Engineer: The surface in question combines the edge of a β-sheet, with its greasy and acidic side chains, and nearby helices and loops rich in aromatic residues. It belongs to ribosomal protein S18-alanine N-acetyltransferase from Microbacteriaceae, and the sequence may be one domain of the protein.
Target sequence: MTTDSTELVWRDATSDDATAIALLERELFGSTAWPQEMVREELEGPYRAYTVIEHEGSIVAYGGVLSVGGDGDVQTIAVTESYRGRGLGKQLLHRLLRDAVALGATRVFLEVRADNPVAITLYERSGFEHIGVRRGYYQPDNIDALIMCNRTLQEASE
The binder is a 92-residue minibinder, and this is the first template.
Starting binder sequence: MRRKLSELYGINVTEEELKKMSAEEILRLALKDDPKKLKEYLKLLDKAEVEEIAGILTIQLPPDEEGKEWTTFKVVKHGDGYIVIANIIKLN

Modelled complex:
């Protein structure tokens, strides 16, 4: 089997990925990154689907969704800095929506900073609509979270 | 970039029972096996926002004492009972 070193490889994450994801968490989020054991618990937990994107044997992006009782929730979407600008965040979001549907979701929620219009626009173009606000959700800068919901679950809204 | 982890707690109550429960009663039942964490959450409950969004009962706690993480609970129907989802957010 020959692996093309320029290809990105998409696969399901497993608990074996906890160490690599935790290391990436530290690179992306510094001292507030989730500890490896919490990452492992998230990867092992029921009702979840996590995806990694690999390039040359290294994880360059990951994301996950939770689906309980027909309600999905986007847990995280992360792309390493050197791999941003390629649409991976959008592609990963669409994969997570498909995973949520496979887990029984009929609607999918997320929270986004109210002061992040780029992300809000991305989610709107992906079928999410603003349905509520969690006041002061993001601290210490005291920024509201917009609660968005995708009830159509369209995978390729461009 | 969104970043949260979730803890899930099953509670064996009917819809009728749930409608009569306070946020405190819900948390005590959900976290009956984790008394240390329950105690931490109950300290914050007086300042919680309790609301229903899209038909989902939500209990939003303020930040913890250090101001670096907080938890929002969502109570969702699952099977013949409910799951309480604790979404935990850390601040950068």
């Amino acid at each position: 089997m020959t692996t093309d070193s320029t290809e990105l490889v998409w696969r399901d994450a497993t608990s074996d990925d906890a160490t690599a994801i935790a290391l990436l968490e530290r690179e992306l989020f510094g001292s507030t990154a989730w500890p490896q054991e919490m990452v492992r618990e998230e990867l092992e937990g029921p009702y979840r689907a996590y995806t990694v994107i690999e390039h040359e044997g290294s994880i360059v992006a990951y994301g996950g969704v939770l689906s309980v009782g027909g309600d999905g929730d986007v847990q995280t979407i992360a792309v390493t800095e050197s791999y941003r600008g390629r649409g991976l965040g959008k592609q990963l979001l669409h994969r997570l929506l498909r995973d949520a549907v496979a887990l029984g979701a009929t609607r999918v929620f997320l929270e986004v900073r109210a002061d992040n219009p780029v992300a809000i626009t991305l989610y709107e173009r992906s079928g999410f609509e603003h349905i509520g606000v969690r006041r002061g959700y993001y601290q210490p800068d005291n920024i509201d979270a917009l609660i968005m919901c995708n009830r159509t679950l369209q995978e390729a809204s461009e | 970039m969104r970043r949260k982890l979730s803890e899930l707690y099953g509670i064996n109550v009917t819809e009728e029972e749930l409608k009569k429960m306070s946020a405190e009663e819900i948390l005590r039942l959900a976290l009956k096996d984790d008394p240390k964490k329950l105690k931490e959450y109950l300290k914050l409950l007086d300042k919680a926002e309790v609301e229903e969004i899209a038909g989902i009962l939500t209990i939003q706690l303020p930040p913890d004492e250090e101001g670096k993480e907080w938890t929002t609970f969502k109570v969702v129907k699952h099977g013949d009972g409910y799951i309480v989802i604790a979404n935990i957010i850390k601040l950068n």
How does it sit on that surface?

Analyst: The binder's N-terminal segment, Met1 to Leu8, does much of the work. Its Arg3 forms a salt bridge with target Glu25, and its Lys4 does the same with target Asp73 and Glu111. Binder Leu5 rests on target Trp34 and Met38. Beside it, binder Leu8, Val76, Ile83 and Ile85 cover a patch around target Tyr47, Leu66 and Val68, while binder Ala54 and Ile56 meet target Phe109. There are no lab measurements here: the structures are computed, and each effect is called from a structure prediction model's own score for the interface.

Engineer: Start with S6E. Ser6 lies in the binder's first strand. Its backbone hydrogen-bonds to target Glu42 and Arg48, and it also bonds to target Gln75. What does a glutamate do there?

Analyst: The predicted effect is strongly negative, so the template stays as it is. Glu6 keeps the bonds to target Arg48 and Gln75 but loses the one to Glu42, and some contacts of binder Arg2 disappear too. The new negative charge sits near target Asp73, and that repulsion is a likely part of the cost.

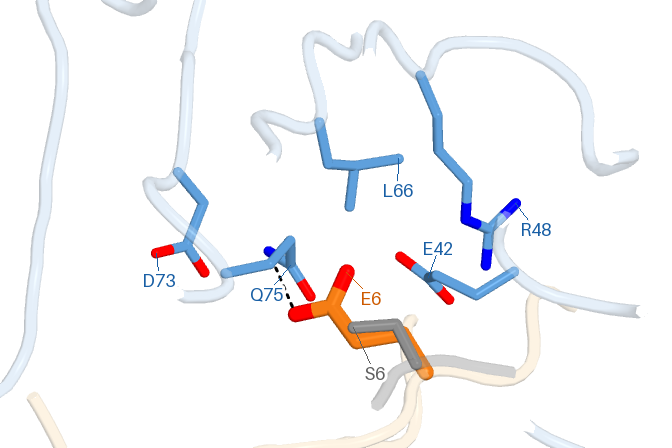
S6E, with the old side chain in gray, the new one in orange and target residues Glu42, Arg48, Leu66, Asp73 and Gln75 in blue. In every panel, a dashed line is a polar contact in that particular model; the text counts only contacts that most of the models share.

Engineer: Next is A54L, in a binder loop. Ala54 touches target Phe109, and its backbone hydrogen-bonds to target Arg107. Does a larger greasy side chain gain anything?

Analyst: This substitution is predicted to be harmful, and the template is unchanged. Leu54 keeps both contacts and adds target Ile131 and Cys149, yet binder Arg2 loses several of its own. The extra bulk may disturb the fit, though the local contacts alone would not suggest a loss.

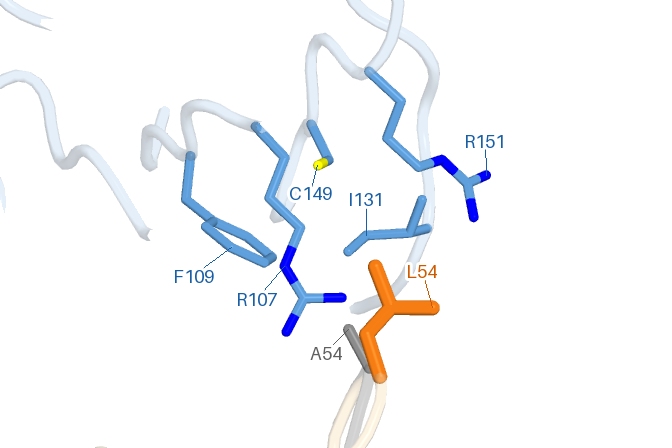
A54L beside target residues Arg107, Phe109, Ile131, Cys149 and Arg151.

Engineer: Then L5R, in the first strand. Leu5 lies against target Trp34, Met38 and Glu42. Can a long, charged side chain replace it?

Analyst: It is predicted to be harmless, with no clear change either way, and the template keeps Leu5. Arg5 still covers target Trp34 but gives up Met38 and Glu42, and binder Arg2 loses some contacts. Perhaps the arginine's long side chain covers enough of the tryptophan to compensate.

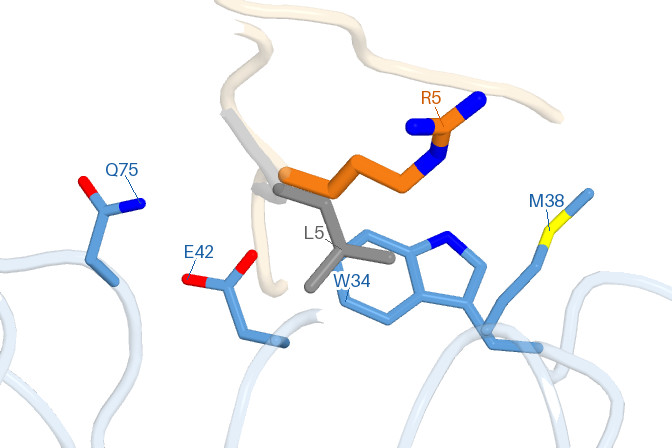
L5R beside target residues Trp34, Met38, Glu42 and Gln75.

Engineer: What about L8S? Leu8, at the end of that segment, sits on target Tyr47 and Leu66.

Analyst: The predicted effect is negative, and Leu8 stays. Ser8 only grazes target Pro46 and Tyr47. Binder Ser6 and Lys74 pick up polar contacts, but binder Ile85 lets go of target Val68. The likely reason is that a small polar side chain leaves this greasy patch poorly covered.

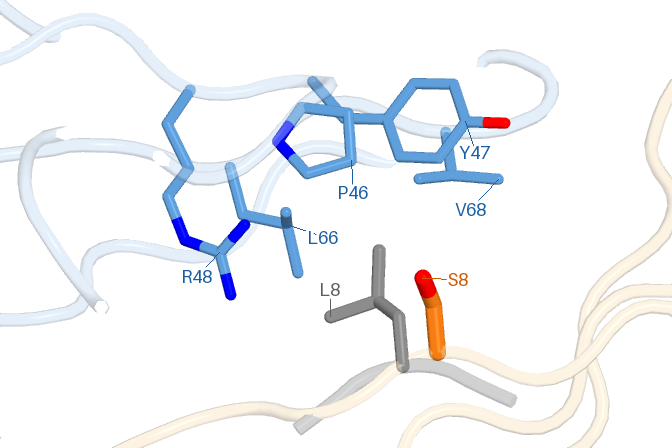
L8S beside target residues Pro46, Tyr47, Arg48, Leu66 and Val68.

Engineer: Now I85W, in the fifth strand. Ile85 covers target Leu66 and Val68, so would an aromatic ring cover more?

Analyst: It does reach further, but the variant is predicted to be harmful and is not kept. Trp85 holds on to target Leu66 and Val68 and adds Asp73, while binder Leu8 shifts from Leu66 to Val68. The contacts don't explain the loss; tryptophan's size may simply be too much here.

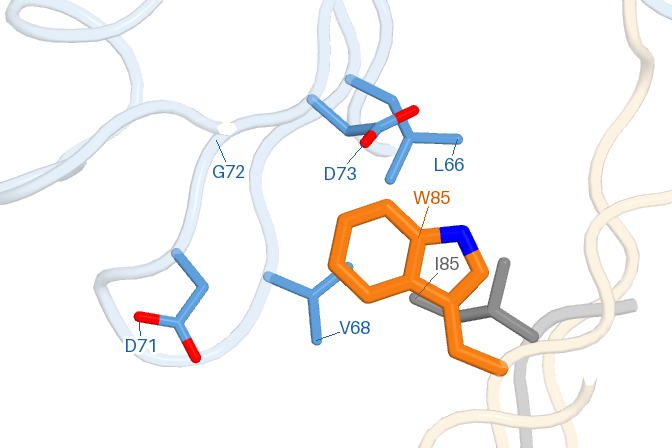
I85W beside target residues Leu66, Val68, Asp71, Gly72 and Asp73.

Engineer: Consider E7K, back in the first strand. Glu7 sits close to target Glu41, negative against negative.

Analyst: Here the predicted effect is positive, and the template now carries E7K. Lys7 forms a salt bridge with target Glu41. Binder Arg2 loses several contacts and gains target Tyr138, so the improvement comes despite some losses nearby. Replacing a repulsion with an attraction is the likely reason.

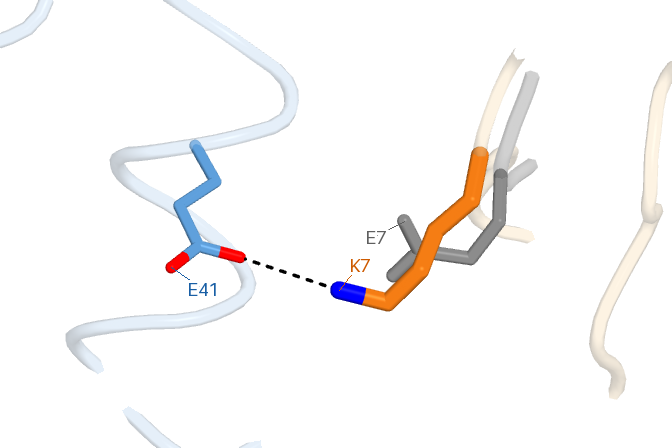
E7K beside target residue Glu41.

Engineer: On that new template, K90L. Lys90 is in the fifth strand and lies against target Thr32 and Trp34.

Analyst: This one is predicted to be helpful as well, so the template now has both E7K and K90L. Leu90 stays on target Trp34, leaves Thr32, and reaches Pro35 and Met38. Binder Arg2 and Lys4 gain hydrogen bonds, while binder Trp70 and Ile88 each lose a contact. A greasy side chain probably suits this mostly greasy pocket better than a charged one.

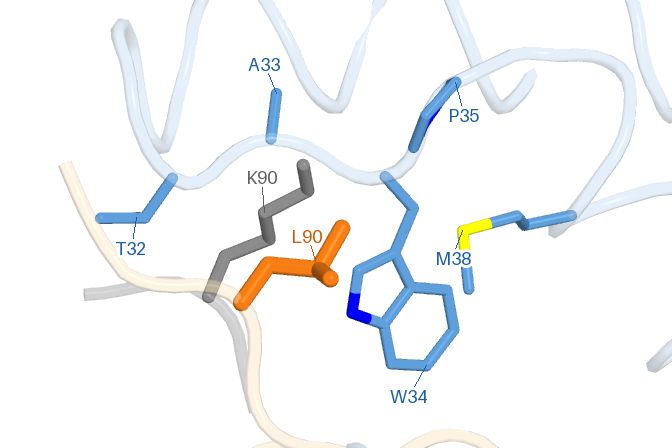
K90L beside target residues Thr32, Ala33, Trp34, Pro35 and Met38.

Engineer: Try W70D. In the current template, Trp70, in the fourth strand, lies against target Tyr137. Losing a whole aromatic ring sounds drastic.

Analyst: Even so, the predicted effect is neutral, and the template keeps Trp70. Asp70 has only a marginal contact with target Tyr137, while binder His78 gains a hydrogen bond to target Tyr47. The tryptophan's contact probably contributes little to the predicted binding.

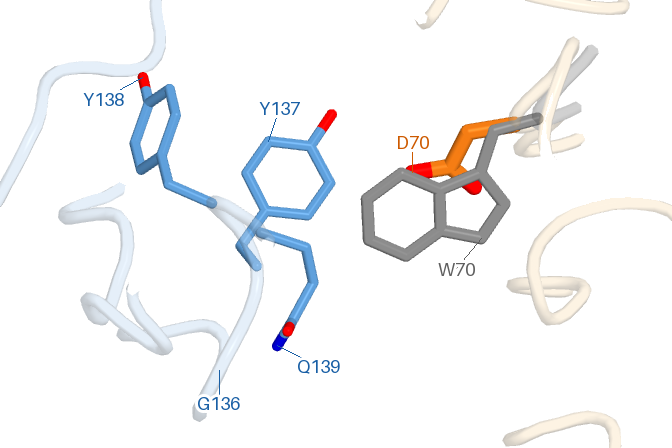
W70D beside target residues Gly136, Tyr137, Tyr138 and Gln139.

Engineer: N92L changes the binder's last residue. Asn92 touches target Ser31 and hydrogen-bonds to it.

Analyst: The substitution is predicted to make no real difference, and Asn92 remains. Leu92 brushes target Ser31 and Thr32 without the hydrogen bond. That bond, at the very end of the chain, seems to count for little.

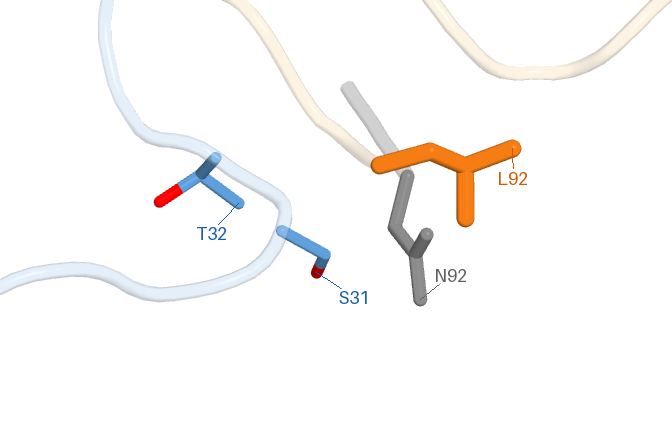
N92L beside target residues Ser31 and Thr32.

Engineer: H78L is in the fourth strand, where His78 lies over target Tyr47 and Val68.

Analyst: It is predicted to be harmless, and the template does not change. Leu78 keeps target Tyr47 but not Val68. Binder Ile83 loses Tyr47 while binder Trp70 gains target Gln139. Leucine is greasy enough to stay on the tyrosine, which may be why little is lost.

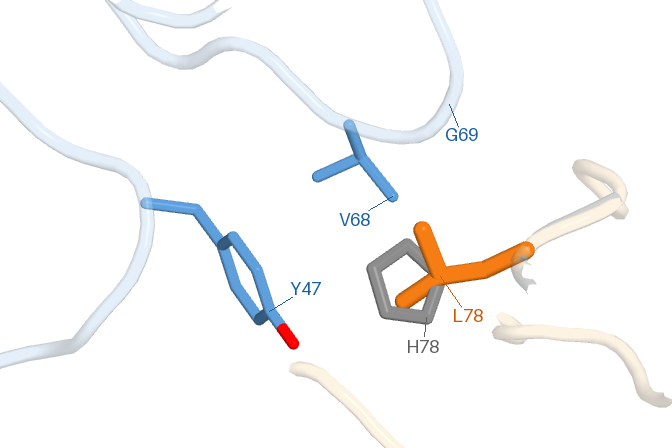
H78L beside target residues Tyr47, Val68 and Gly69.

Engineer: L90H returns to a position already changed. Leu90 now covers target Trp34, Pro35 and Met38. Could histidine do the same job?

Analyst: The predicted effect is negative, and Leu90 stays. His90 touches target Thr32 and Trp34 and hydrogen-bonds to the backbone of Thr32, but Pro35 and Met38 are uncovered. Binder Arg2, Arg3 and Lys4 also lose contacts. As with the original lysine, a more polar side chain seems to suit this spot less well than leucine.

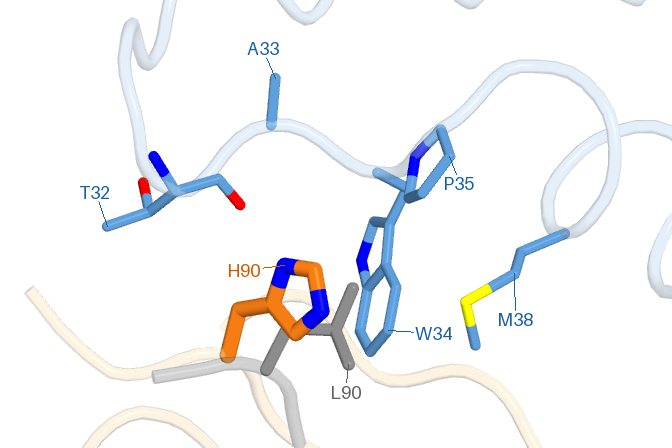
L90H beside target residues Thr32, Ala33, Trp34, Pro35 and Met38.

Engineer: T72S is a small trim in the fourth strand. Thr72 hydrogen-bonds to target Arg134.

Analyst: No meaningful change is predicted, and Thr72 is retained. Ser72 has no lasting contact with the target, so the bond to Arg134 is probably worth little in this model.

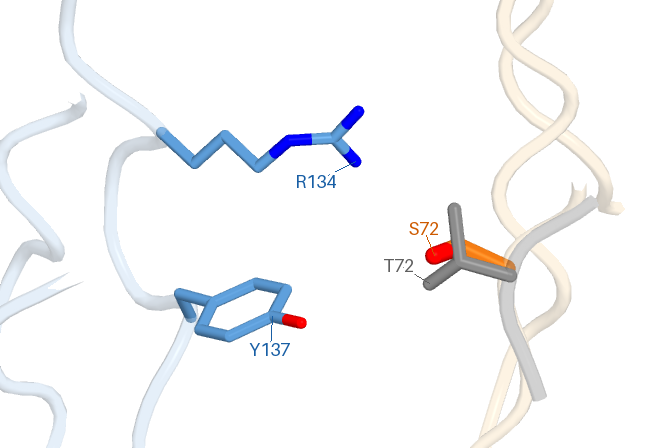
T72S beside target residues Arg134 and Tyr137.

Engineer: K7F removes the positive charge that pairs with target Glu41. Does the template need that salt bridge?

Analyst: Apparently not much: the variant is predicted to be harmless, though no better, so Lys7 stays. Phe7 makes only light contact with target Met38, Glu41 and Arg48, and binder Leu90 loses Met38. Being rid of the original glutamate's repulsion may matter more than having the salt bridge.

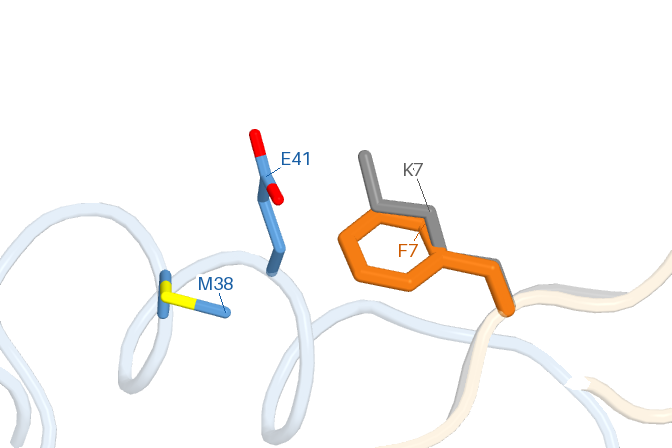
K7F beside target residues Met38 and Glu41.

Engineer: L5V shortens the side chain that rests on target Trp34, Met38 and Glu42.

Analyst: The predicted effect is close to nil, and Leu5 is kept. Val5 still reaches all three residues, with minor rearrangements at binder His78 and Leu90. A somewhat smaller greasy side chain evidently still covers this spot in the model.

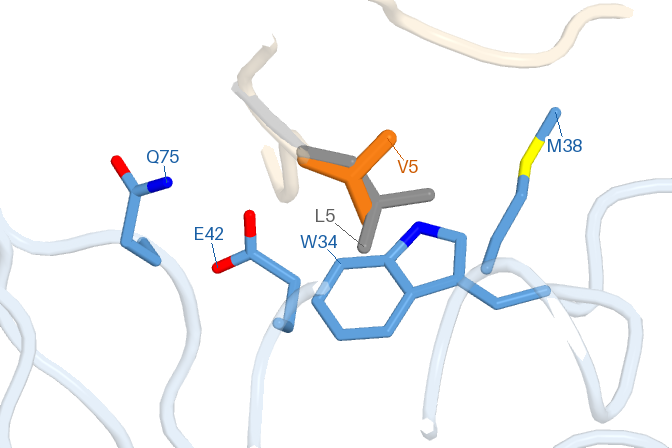
L5V beside target residues Trp34, Met38, Glu42 and Gln75.

Engineer: N92Q keeps the amide but lengthens the side chain. Does the contact with target Ser31 survive?

Analyst: Only faintly. The substitution is predicted to be neutral, and Asn92 stays. Gln92 skims target Ser31 and Thr32 and loses the hydrogen bond, much as leucine did, which again suggests a position of little weight.

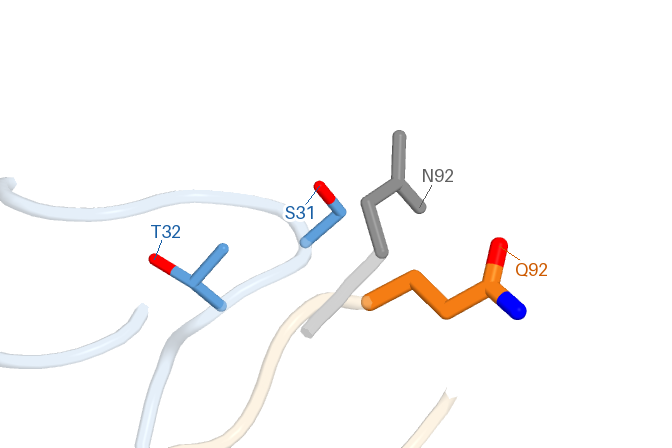
N92Q beside target residues Ser31 and Thr32.

Engineer: V76S puts a polar residue in the fourth strand, where Val76 covers target Val68.

Analyst: It is predicted to be harmless, and the template holds. Ser76 has just a slight contact with target Val68, while binder His78 gains a hydrogen bond to target Tyr47. Other greasy binder residues still cover Val68, which may soften the loss.

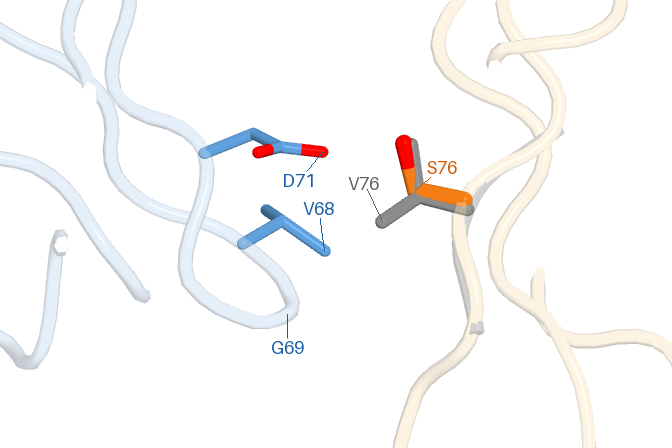
V76S beside target residues Val68, Gly69 and Asp71.

Engineer: K7H tests position 7 again, with Lys7 paired to target Glu41.

Analyst: The predicted effect is negligible, and Lys7 remains. His7 touches target Glu41 only lightly, without the salt bridge. Like phenylalanine, histidine avoids the negative charge of the original glutamate, and that may be enough.

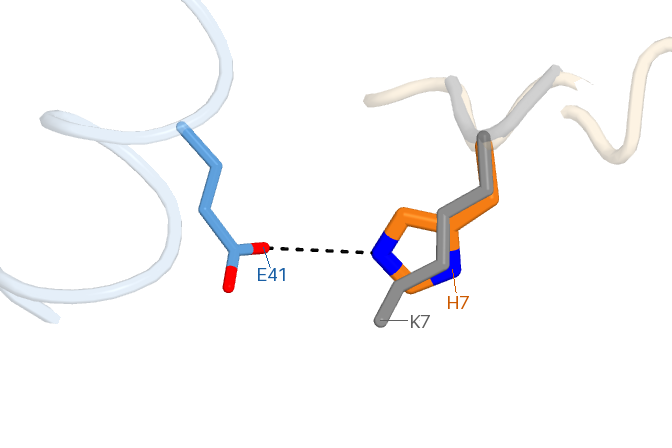
K7H beside target residue Glu41.

Engineer: And H78F, swapping one ring for another over target Tyr47 and Val68?

Analyst: Predicted to be harmless, with no gain to justify a change. Phe78 keeps both contacts; binder Trp70 gains target Gln139 and binder Ile83 loses Tyr47. Since leucine is also tolerated, this position seems to accept a range of side chains that can cover the tyrosine.

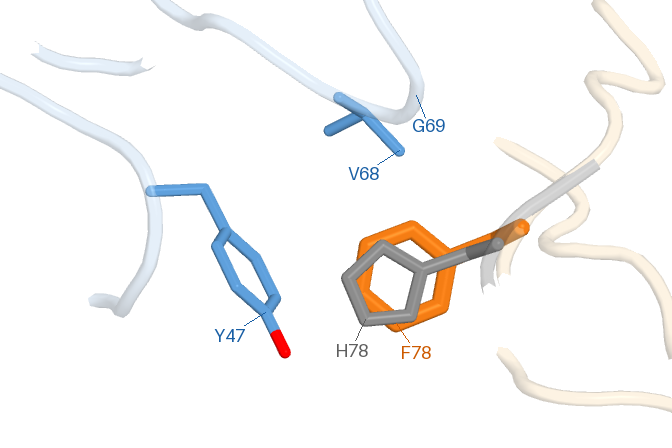
H78F beside target residues Tyr47, Val68 and Gly69.

Engineer: So where does the template end up?

Analyst: The best design overall is the starting binder with two substitutions, E7K and K90L. Together they give a large predicted improvement over the start, and the model is confident in the interface.
Final binder sequence: MRRKLSKLYGINVTEEELKKMSAEEILRLALKDDPKKLKEYLKLLDKAEVEEIAGILTIQLPPDEEGKEWTTFKVVKHGDGYIVIANIILLN

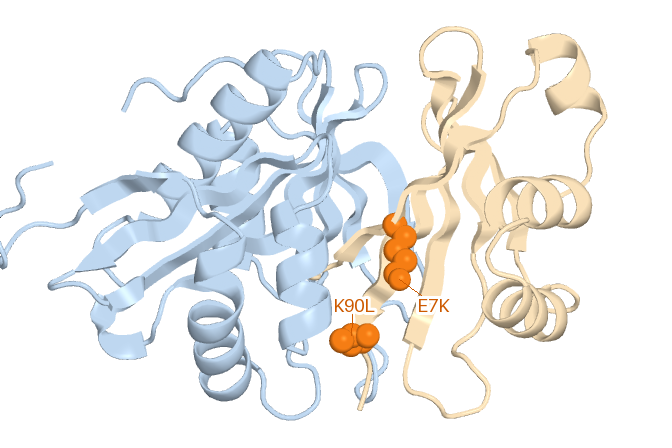
The whole final complex, with the target in pale blue, the binder in pale orange and the side chains that differ from the start as orange spheres.

Engineer: What does this target want from a binder?

Analyst: The predictions favor a greasy side chain at binder position 90, against target Trp34, Pro35 and Met38: leucine does better there than lysine or histidine. At position 8, they favor leucine over serine, to cover target Tyr47 and Leu66. Position 85 wants isoleucine rather than bulky tryptophan, and position 54 prefers small alanine to leucine, so more contact is not always better.

Charge matters too. The target is acidic near Glu41 and Asp73, and the predictions disfavor a binder glutamate at position 6 or 7. Serine suits position 6. At position 7, lysine, phenylalanine and histidine score alike, so avoiding the negative charge looks more important than forming a salt bridge. Binder Arg3 and Lys4 do form salt bridges with target acids, but neither was varied, so their worth is untested.

Other positions are forgiving. Position 5 accepts leucine, valine or arginine, and the single or paired changes tried at 70, 72, 76, 78 and 92 make little predicted difference. A contact in the model is therefore not proof that a residue matters, and whether any of these designs really binds remains unknown.